A binder at this site on the MmcQ/YjbR family DNA-binding protein from Lactococcus faces mixed chemistry: a mostly helical surface where leucines and a phenylalanine lie among charged side chains, most of them acidic. It has to cover the hydrophobic groups without paying too much to strip water from their neighbours.

Target sequence: MEKQELIDFCLSLGPTYVDYPFKKNDGSTDTTVVRHLKNKKIFALISERPKDKKDPLKEEVDLIIALKQKPELSEELRENFKAIEPAWHVNKTHWNDVYINSDMEDESIQKLISQSYELIRPKK

Starting nanobody (VHH) sequence: QVQLVESGGGLVQAGGSLRLSCGASGTGIILLGPGWYRQASGKQRELVASIFLMELTKYADSVKGRFTISRDNAKNTVYLQMNSLKPEDTAVYYCKARVLRGSSKEDYWGQGTQVTVSS

A model of the two together, with the target as the first chain:
């Protein structure tokens, strides 16, 4: 799954929009966030992570989406998929970084995106 | 206390199909990551398929597209539909699950069911 396909899937879930809150000094951004329209809360953060952080000339990256999951699912995923790590950039319980081109199928990743969307959905 | 019981094994010709079932006994239990493992004679036990919450699945590469795992939570039962069987699928198939009961979380294995695929 490519980055734009991932963004498109997130936007297809309902009234949502993309935002770029984390600008670099050169005006570029490496993180796309997807928010619910009504409450403006982030349910997905899409970024690229260098495979070798110590080599700045290396251009190989991993495509990653950070998502919120229910606690019991989050625990299962971390134990059973290389693709799933605790989220590095989000100070919230039960957020995971999901590596897109790893051992989790695209259809499963889409289910995780849908759960994050629903967990953060405006209530009432 | 909790028992996992496999059924549906047997002898089948190459290209044939079998459906394995694994029933969990007990009340007030939740199955976490139930799945199927297999062990051919003289080899290590290997994962065949697992099913997680939200019906997320994981398959061994050797069975992708041929085997389908599913579950019925109301019956505490896990199924493995095995199509296009090959002689190399011959093994004892074991059901495994982590069982949540109250605050307890323990792994259980079934006794195994033999699958034999003749050429």
């Amino acid at each position: 799954m490519e980055k734009q396909e991932l963004i498109d899937f997130c936007l297809s879930l309902g009234p949502t929009y993309v935002d770029y809150p984390f600008k670099k000094n050169d005006g570029s951004t490496d993180t796309t966030v997807v928010r619910h329209l009504k409450n403006k809360k982030i349910f997905a953060l899409i970024s690229e992570r260098p495979k070798d952080k110590k080599d700045p000339l290396k251009e190989e990256v991993d495509l990653i989406i950070a998502l919120k999951q229910k606690p019991e699912l989050s625990e299962e995923l971390r134990e059973n998929f290389k693709a799933i790590e605790p989220a590095w950039h989000v100070n919230k319980t039960h957020w995971n970084d999901v590596y897109i081109n790893s051992d989790m199928e695209d259809e499963s990743i889409q289910k995780l995106i849908s759960q994050s969307y629903e967990l953060i959905r405006p209530k009432k | 206390q909790v028992q996992l019981v496999e059924s549906g094994g047997g002898l089948v010709q190459a290209g044939g199909s079998l459906r394995l079932s694994c029933g969990a006994s007990g009340t007030g239990i939740i199955l976490l990551g139930p799945g199927w493992y297999r062990q051919a004679s003289g080899k290590q036990r290997e994962l065949v398929a697992s099913i997680f919450l939200m019906e997320l699945t994981k398959y061994a590469d050797s069975v992708k597209g041929r085997f389908t795992i599913s579950r019925d939570n109301a019956k505490n039962t896990v199924y493995l539909q095995m199509n296009s069987l090959k002689p190399e699928d011959t093994a004892v198939y074991y059901c495994k699950a982590r069982v949540l009961r109250g605050s307890s979380k323990e792994d259980y294995w079934g006794q195994g069911t033999q699958v034999t695929v003749s050429s």

All structures and binding outcomes here are computed predictions, and none comes from an assay. Numbering is sequential along each chain, not an antibody scheme. Edits are always to the nanobody and are made on the parent, the best design so far.

The first design is Leu32→Phe/Phe52→Tyr/Met54→Glu. Leu32 in CDR1 grazes the target's Glu76; in CDR2, Phe52 rests on target Glu76, Asn80 and Phe81, and Met54 on Leu73, Lys111 and Gln115. By the model, this design is far less likely to bind. No reliable pose emerges. A carboxylate beside a leucine or an extra hydroxyl on the ring could be costly, but the effects cannot be separated.

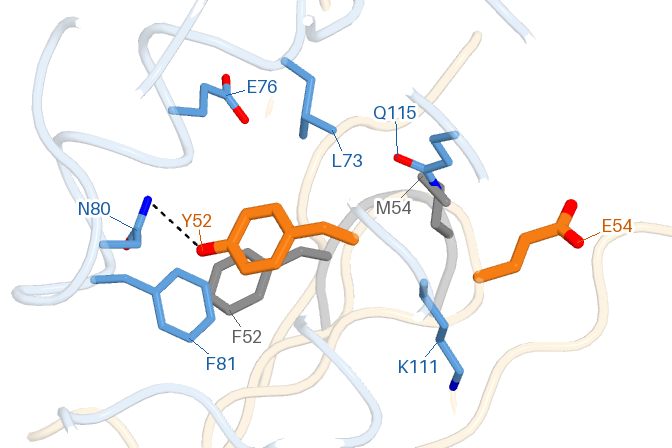
Phe52→Tyr/Met54→Glu near target Leu73, Phe81 and Lys111, with old side chains gray, new ones orange and target residues blue. Throughout, dashed lines are the polar contacts of just the one model drawn; some don't hold up in repeat predictions, and the text doesn't count them.

Leu56→Ile/Arg98→Lys changes a CDR2 leucine lying against target Ser108, Lys111 and Leu112, and a CDR3 arginine salt-bridged to target Glu79. The model finds binding more likely, and this design becomes the parent. Ile56 touches target Leu77, Phe81, Ser108 and Leu112, while Lys98 hardly reaches Glu79. Better hydrophobic contact may outweigh the lost salt bridge, though neither edit is tested alone.

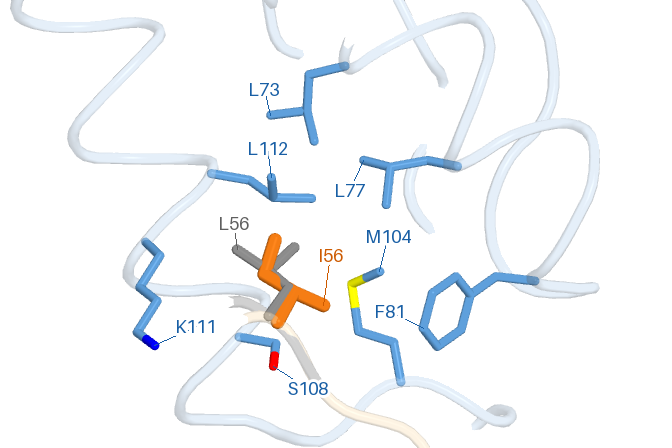
Leu56→Ile among target Leu77, Phe81, Ser108 and Leu112.

Ile56→Thr keeps the branched shape that meets target Leu77, Phe81, Ser108 and Leu112, but shortens it and adds a hydroxyl. Predicted binding becomes far less likely. The nanobody cannot be placed with confidence, probably because this patch needs a larger nonpolar side chain.

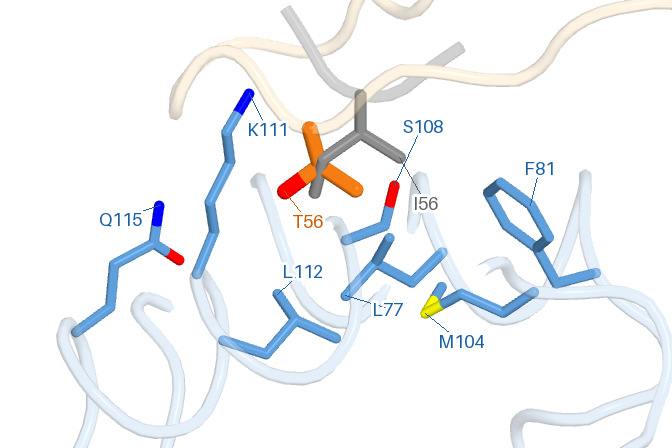
Ile56→Thr beside target Leu77, Phe81 and Leu112.

Phe52→Asp/Leu53→Phe/Glu55→Asn reworks CDR2. Phe52 covers target Glu76, Asn80 and Phe81; Leu53 touches target Glu72 and Leu73 and makes a backbone hydrogen bond to Glu76; Glu55 makes one to target Lys111. The model makes this design far less likely to bind. It gives no dependable pose, but replacing a ring with an acid beside Glu76 is a plausible cause.

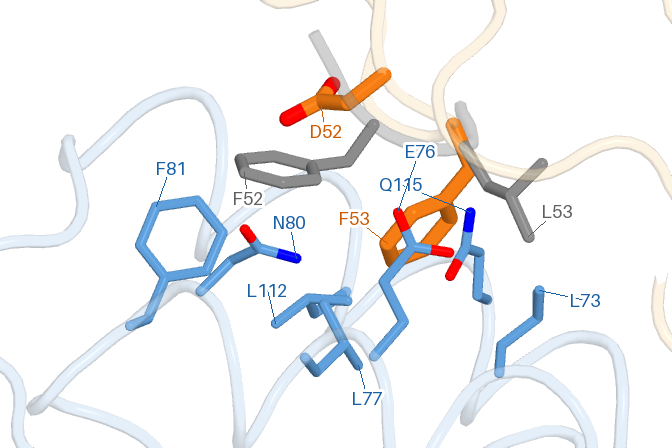
Phe52→Asp/Leu53→Phe near target Leu73, Glu76 and Phe81.

Leu53→Pro puts a rigid ring where leucine meets target Glu72, Leu73 and Glu76. Binding is about as likely as before, by the model, and the parent stays. Pro53 touches only Leu73, the backbone hydrogen bond is gone, and the nanobody's Met54 loses its own contact with Leu73. These contacts appear dispensable.

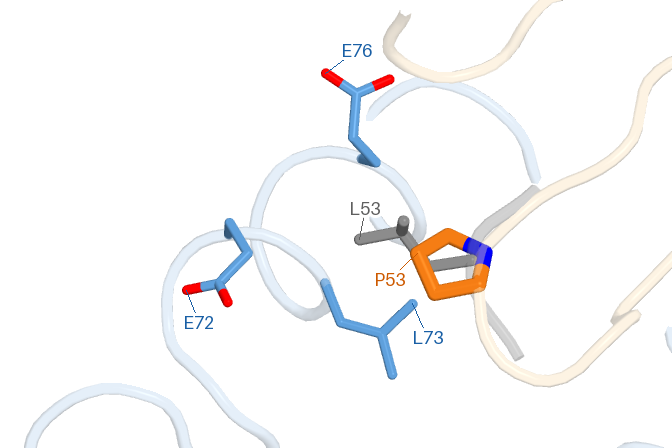
Leu53→Pro beside target Glu72, Leu73 and Glu76.

Phe52→Ile swaps the ring over target Glu76, Asn80 and Phe81 for a branched aliphatic group. The design is predicted to be far less likely to bind. Its placement is uncertain, and the loss suggests that hydrophobicity alone cannot replace the ring's broad, flat face.

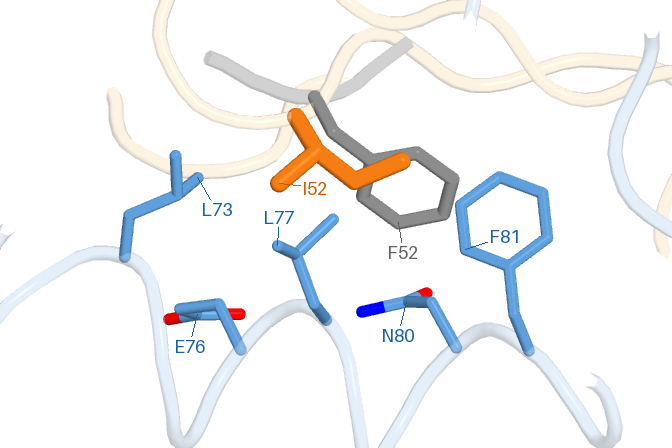
Phe52→Ile near target Glu76, Asn80 and Phe81.

Phe52→Trp/Ile56→Val enlarges one residue touching the target's Phe81 and trims another. Binding is far less likely in the model. With no trustworthy pose to inspect, the cause could be crowding by tryptophan, a gap left by valine, or both.

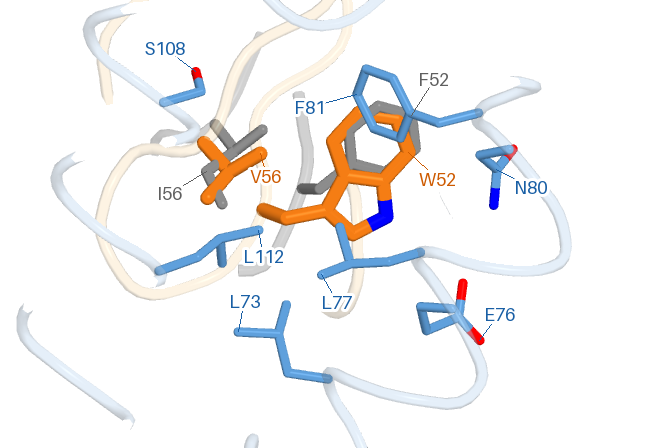
Phe52→Trp/Ile56→Val around target Leu77, Phe81 and Leu112.

Phe52→Thr/Leu53→Arg/Ile56→Leu alters the same pair, plus the leucine against target Glu72 and Leu73. By the model, the design is less likely to bind. Thr52 keeps only target Glu76, Arg53 lies along Leu73 and Glu76, and Leu56 trades Leu77 for Lys111. The nanobody's Met54 and Glu55 lose their backbone hydrogen bonds to Lys111. New contacts elsewhere apparently do not make up for these losses.

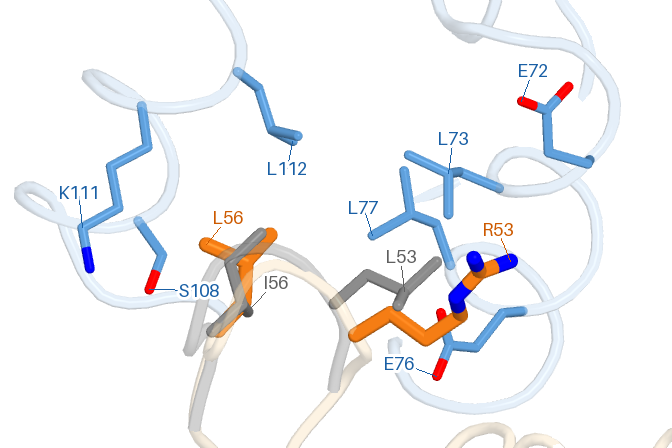
Leu53→Arg/Ile56→Leu near target Leu73, Glu76, Lys111 and Leu112.

Gly33→Glu/Lys98→Arg adds a side chain to a CDR1 glycine whose backbone hydrogen-bonds to target Glu76, and restores arginine where lysine grazes target Glu79. Predicted binding is far less likely. No pose is convincing. Since the starting design accommodates Arg98, suspicion falls on the new bulk and negative charge beside Glu76.

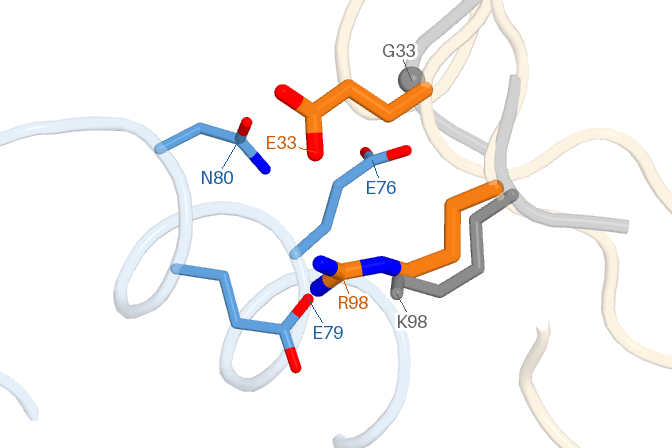
Gly33→Glu/Lys98→Arg laid onto the parent's pose, with target Glu76, Glu79 and Asn80.

Phe52→Val puts a small hydrophobic group in place of the ring on target Glu76, Asn80 and Phe81. The model judges binding far less likely. It settles on no clear pose; valine presumably covers too little of this surface.

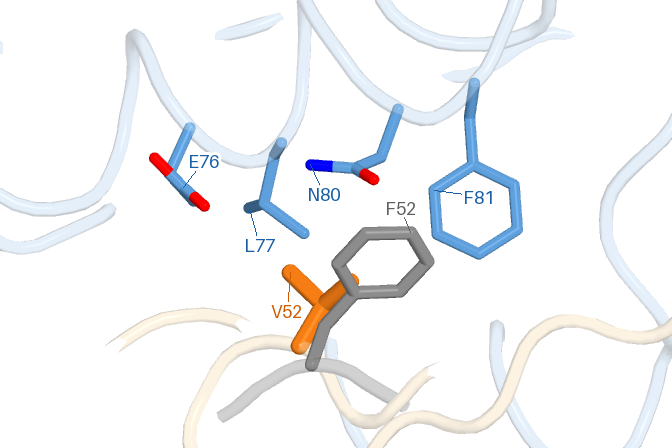
Phe52→Val beside target Glu76, Asn80 and Phe81.

Gly33→Asn/Glu55→Met/Lys98→His changes residues with backbone hydrogen bonds to target Glu76 and Lys111, and the lysine near target Glu79. This design is far less likely to bind, by the model. Asn33 and His98 both hydrogen-bond to Glu76, and Met55 keeps its bond while leaning on Lys111. However, the nanobody's Leu53 and Met54 lose their backbone hydrogen bonds, so the new contacts may come at the price of unseating CDR2.

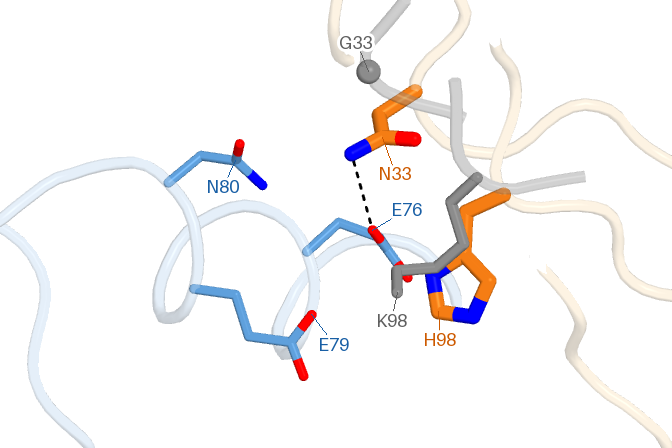
Gly33→Asn/Lys98→His near target Glu76, Glu79 and Asn80.

Gly33→Tyr changes only the glycine bonded to target Glu76. Modelled binding becomes far less likely. The complex is poorly defined, which fits there being little room for a side chain here.

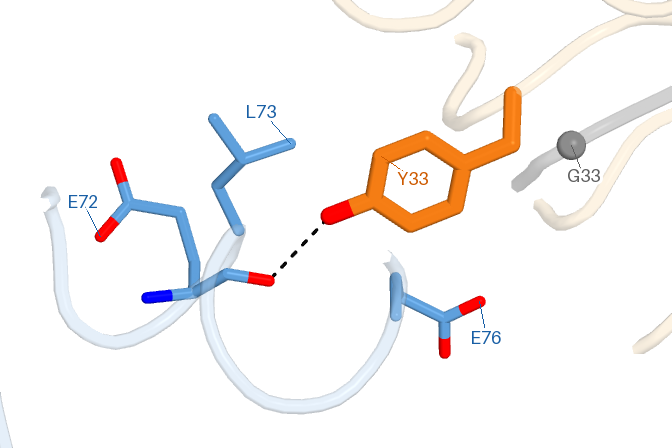
Gly33→Tyr beside target Glu72, Leu73 and Glu76.

In Leu53→Arg/Met54→Asp/Ile56→Leu, the old leucine and methionine share target Leu73, the methionine also meets Lys111 and Gln115, and the isoleucine sits in the patch around Phe81. The model predicts that binding is far less likely. Arg53 and Leu56 stay in contact with the target, but Asp54 offers only a hydrogen bond to Gln115. The other two edits appeared earlier with a smaller loss, which points to lost hydrophobic contact at position 54 without proving it.

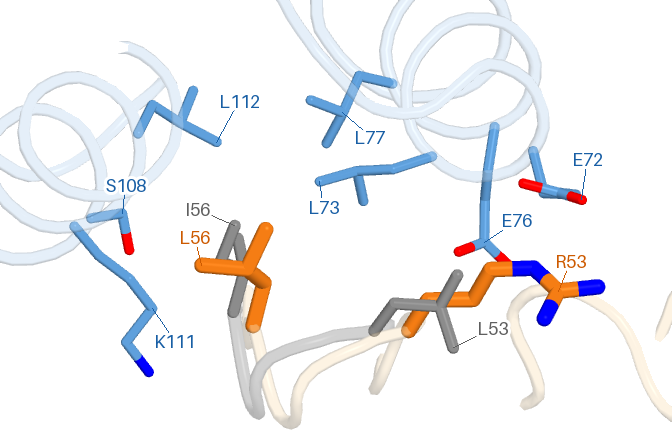
Leu53→Arg/Ile56→Leu among target Glu72, Leu73, Leu77 and Leu112.

Ile30→Arg/Met54→Leu/Glu55→Asp changes a CDR1 isoleucine with no lasting contact, the methionine on target Leu73, Lys111 and Gln115, and the glutamate with a backbone bond to Lys111. The design is more likely to bind, by the model, and all three edits pass into the parent. Arg30 forms a salt bridge with target Glu72, which the nanobody's Leu32 now also touches, while Leu54 and Asp55 preserve the earlier contacts. The added charge pair is a likely contributor, though it is not isolated.

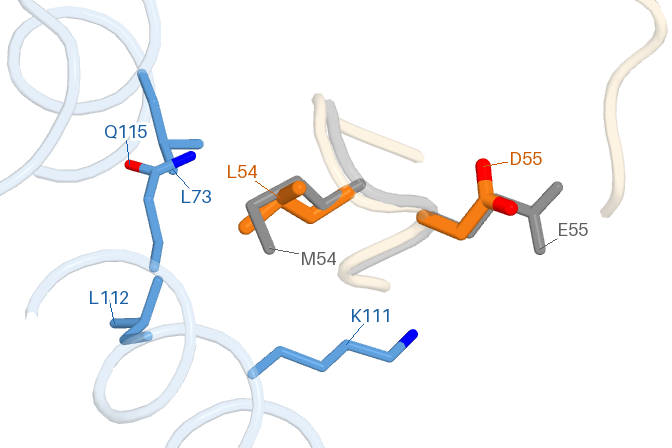
Met54→Leu/Glu55→Asp near target Leu73, Lys111 and Gln115.

Ile56→Asn/Leu100→Tyr replaces the isoleucine on target Leu77, Phe81, Ser108 and Leu112, and a CDR3 leucine that brushes target Glu72. Binding is predicted to be far less likely. No firm pose results. A polar amide in the hydrophobic patch would echo the threonine result, although the tyrosine may contribute.

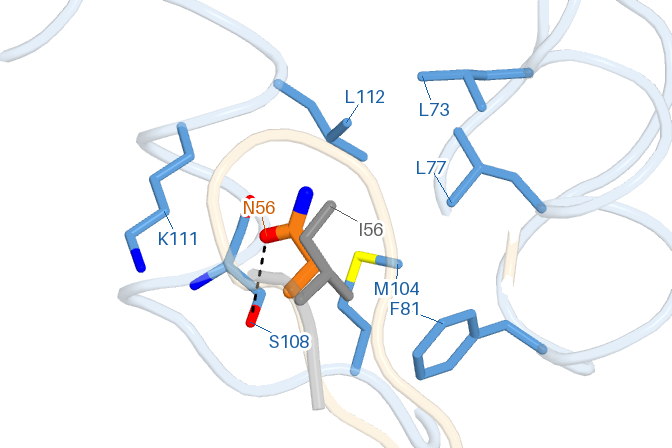
Ile56→Asn beside target Leu77, Phe81 and Leu112.

Leu53→Glu introduces an acid where leucine touches target Glu72 and Leu73 and bonds through its backbone to Glu76. The model finds this design more likely to bind, and it becomes the parent. Glu53 keeps the Leu73 contact but sits near the like charge of Glu72, and both it and the nanobody's Gly33 lose their backbone bonds to Glu76. The nanobody's Leu32 shifts from Glu72 to Glu76, which Lys98 now also touches. These contacts do not readily explain the gain.

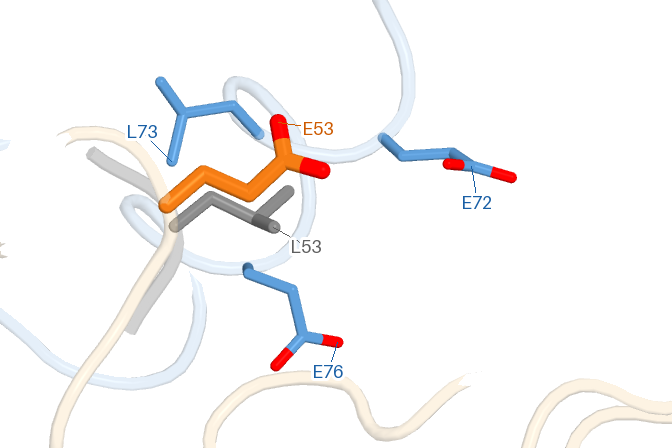
Leu53→Glu near target Glu72, Leu73 and Glu76.

Leu100→Ile moves the branch in a side chain that only skims target Glu72. The predicted likelihood of binding is essentially unchanged, so the parent is kept. Ile100 is just as marginal, suggesting a peripheral position, and the nanobody's Lys98 loses contact with target Glu76 at no evident cost.

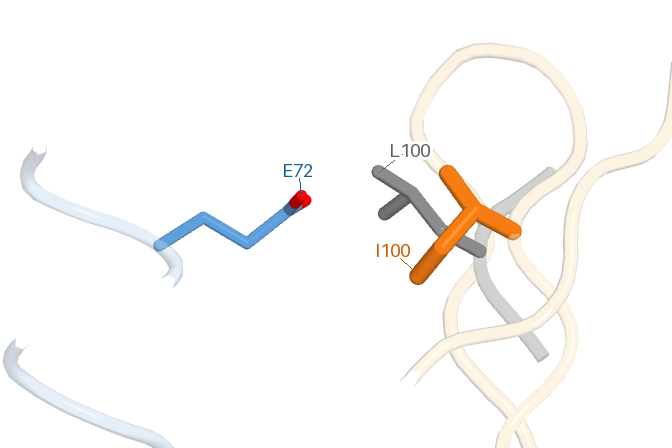
Leu100→Ile beside target Glu72.

Ile56→Arg brings a long, charged side chain to where isoleucine now meets target Phe81, Ser108 and Leu112. By the model, binding is far less likely. There is no reliable pose, probably because the patch cannot accommodate arginine's size or charge.

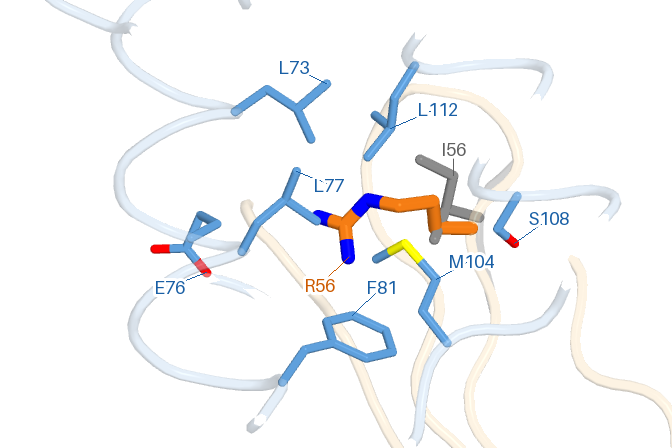
Ile56→Arg laid onto the parent's pose, with target Leu77, Phe81 and Leu112.

The best design carries Ile30→Arg/Leu53→Glu/Met54→Leu/Glu55→Asp/Leu56→Ile/Arg98→Lys. By the model it is far more likely to bind than the starting nanobody, and its interface is predicted with moderate confidence.

Final sequence: QVQLVESGGGLVQAGGSLRLSCGASGTGIRLLGPGWYRQASGKQRELVASIFELDITKYADSVKGRFTISRDNAKNTVYLQMNSLKPEDTAVYYCKAKVLRGSSKEDYWGQGTQVTVSS

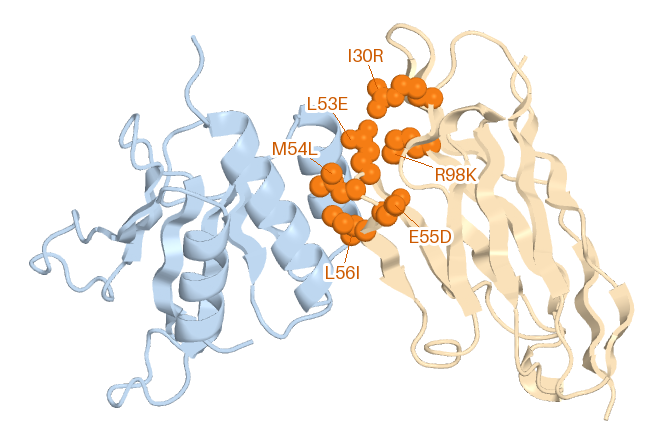
The final complex, target pale blue and nanobody pale orange, with side chains that differ from the start as orange spheres.

The predictions favor an interface carried by hydrophobic CDR2 residues: phenylalanine at 52 over target Glu76, Asn80 and Phe81, isoleucine at 56 against Phe81 and Leu112, and leucine or methionine at 54 across Leu73, Lys111 and Gln115. Backbone hydrogen bonds link positions 54 and 55 to Lys111. Position 53 is more permissive, accepting proline and doing better with glutamate. Around this core, the nanobody's Arg30, Lys58, Lys64, Lys98 and Lys105 pair with the target's Glu72, Asp103, Glu105, Glu79 and Glu75 respectively, though no pair is tested alone. The predictions argue against replacing Phe52, giving Gly33 a side chain, putting a polar or charged residue at 56 and, less directly, placing an acid at 54.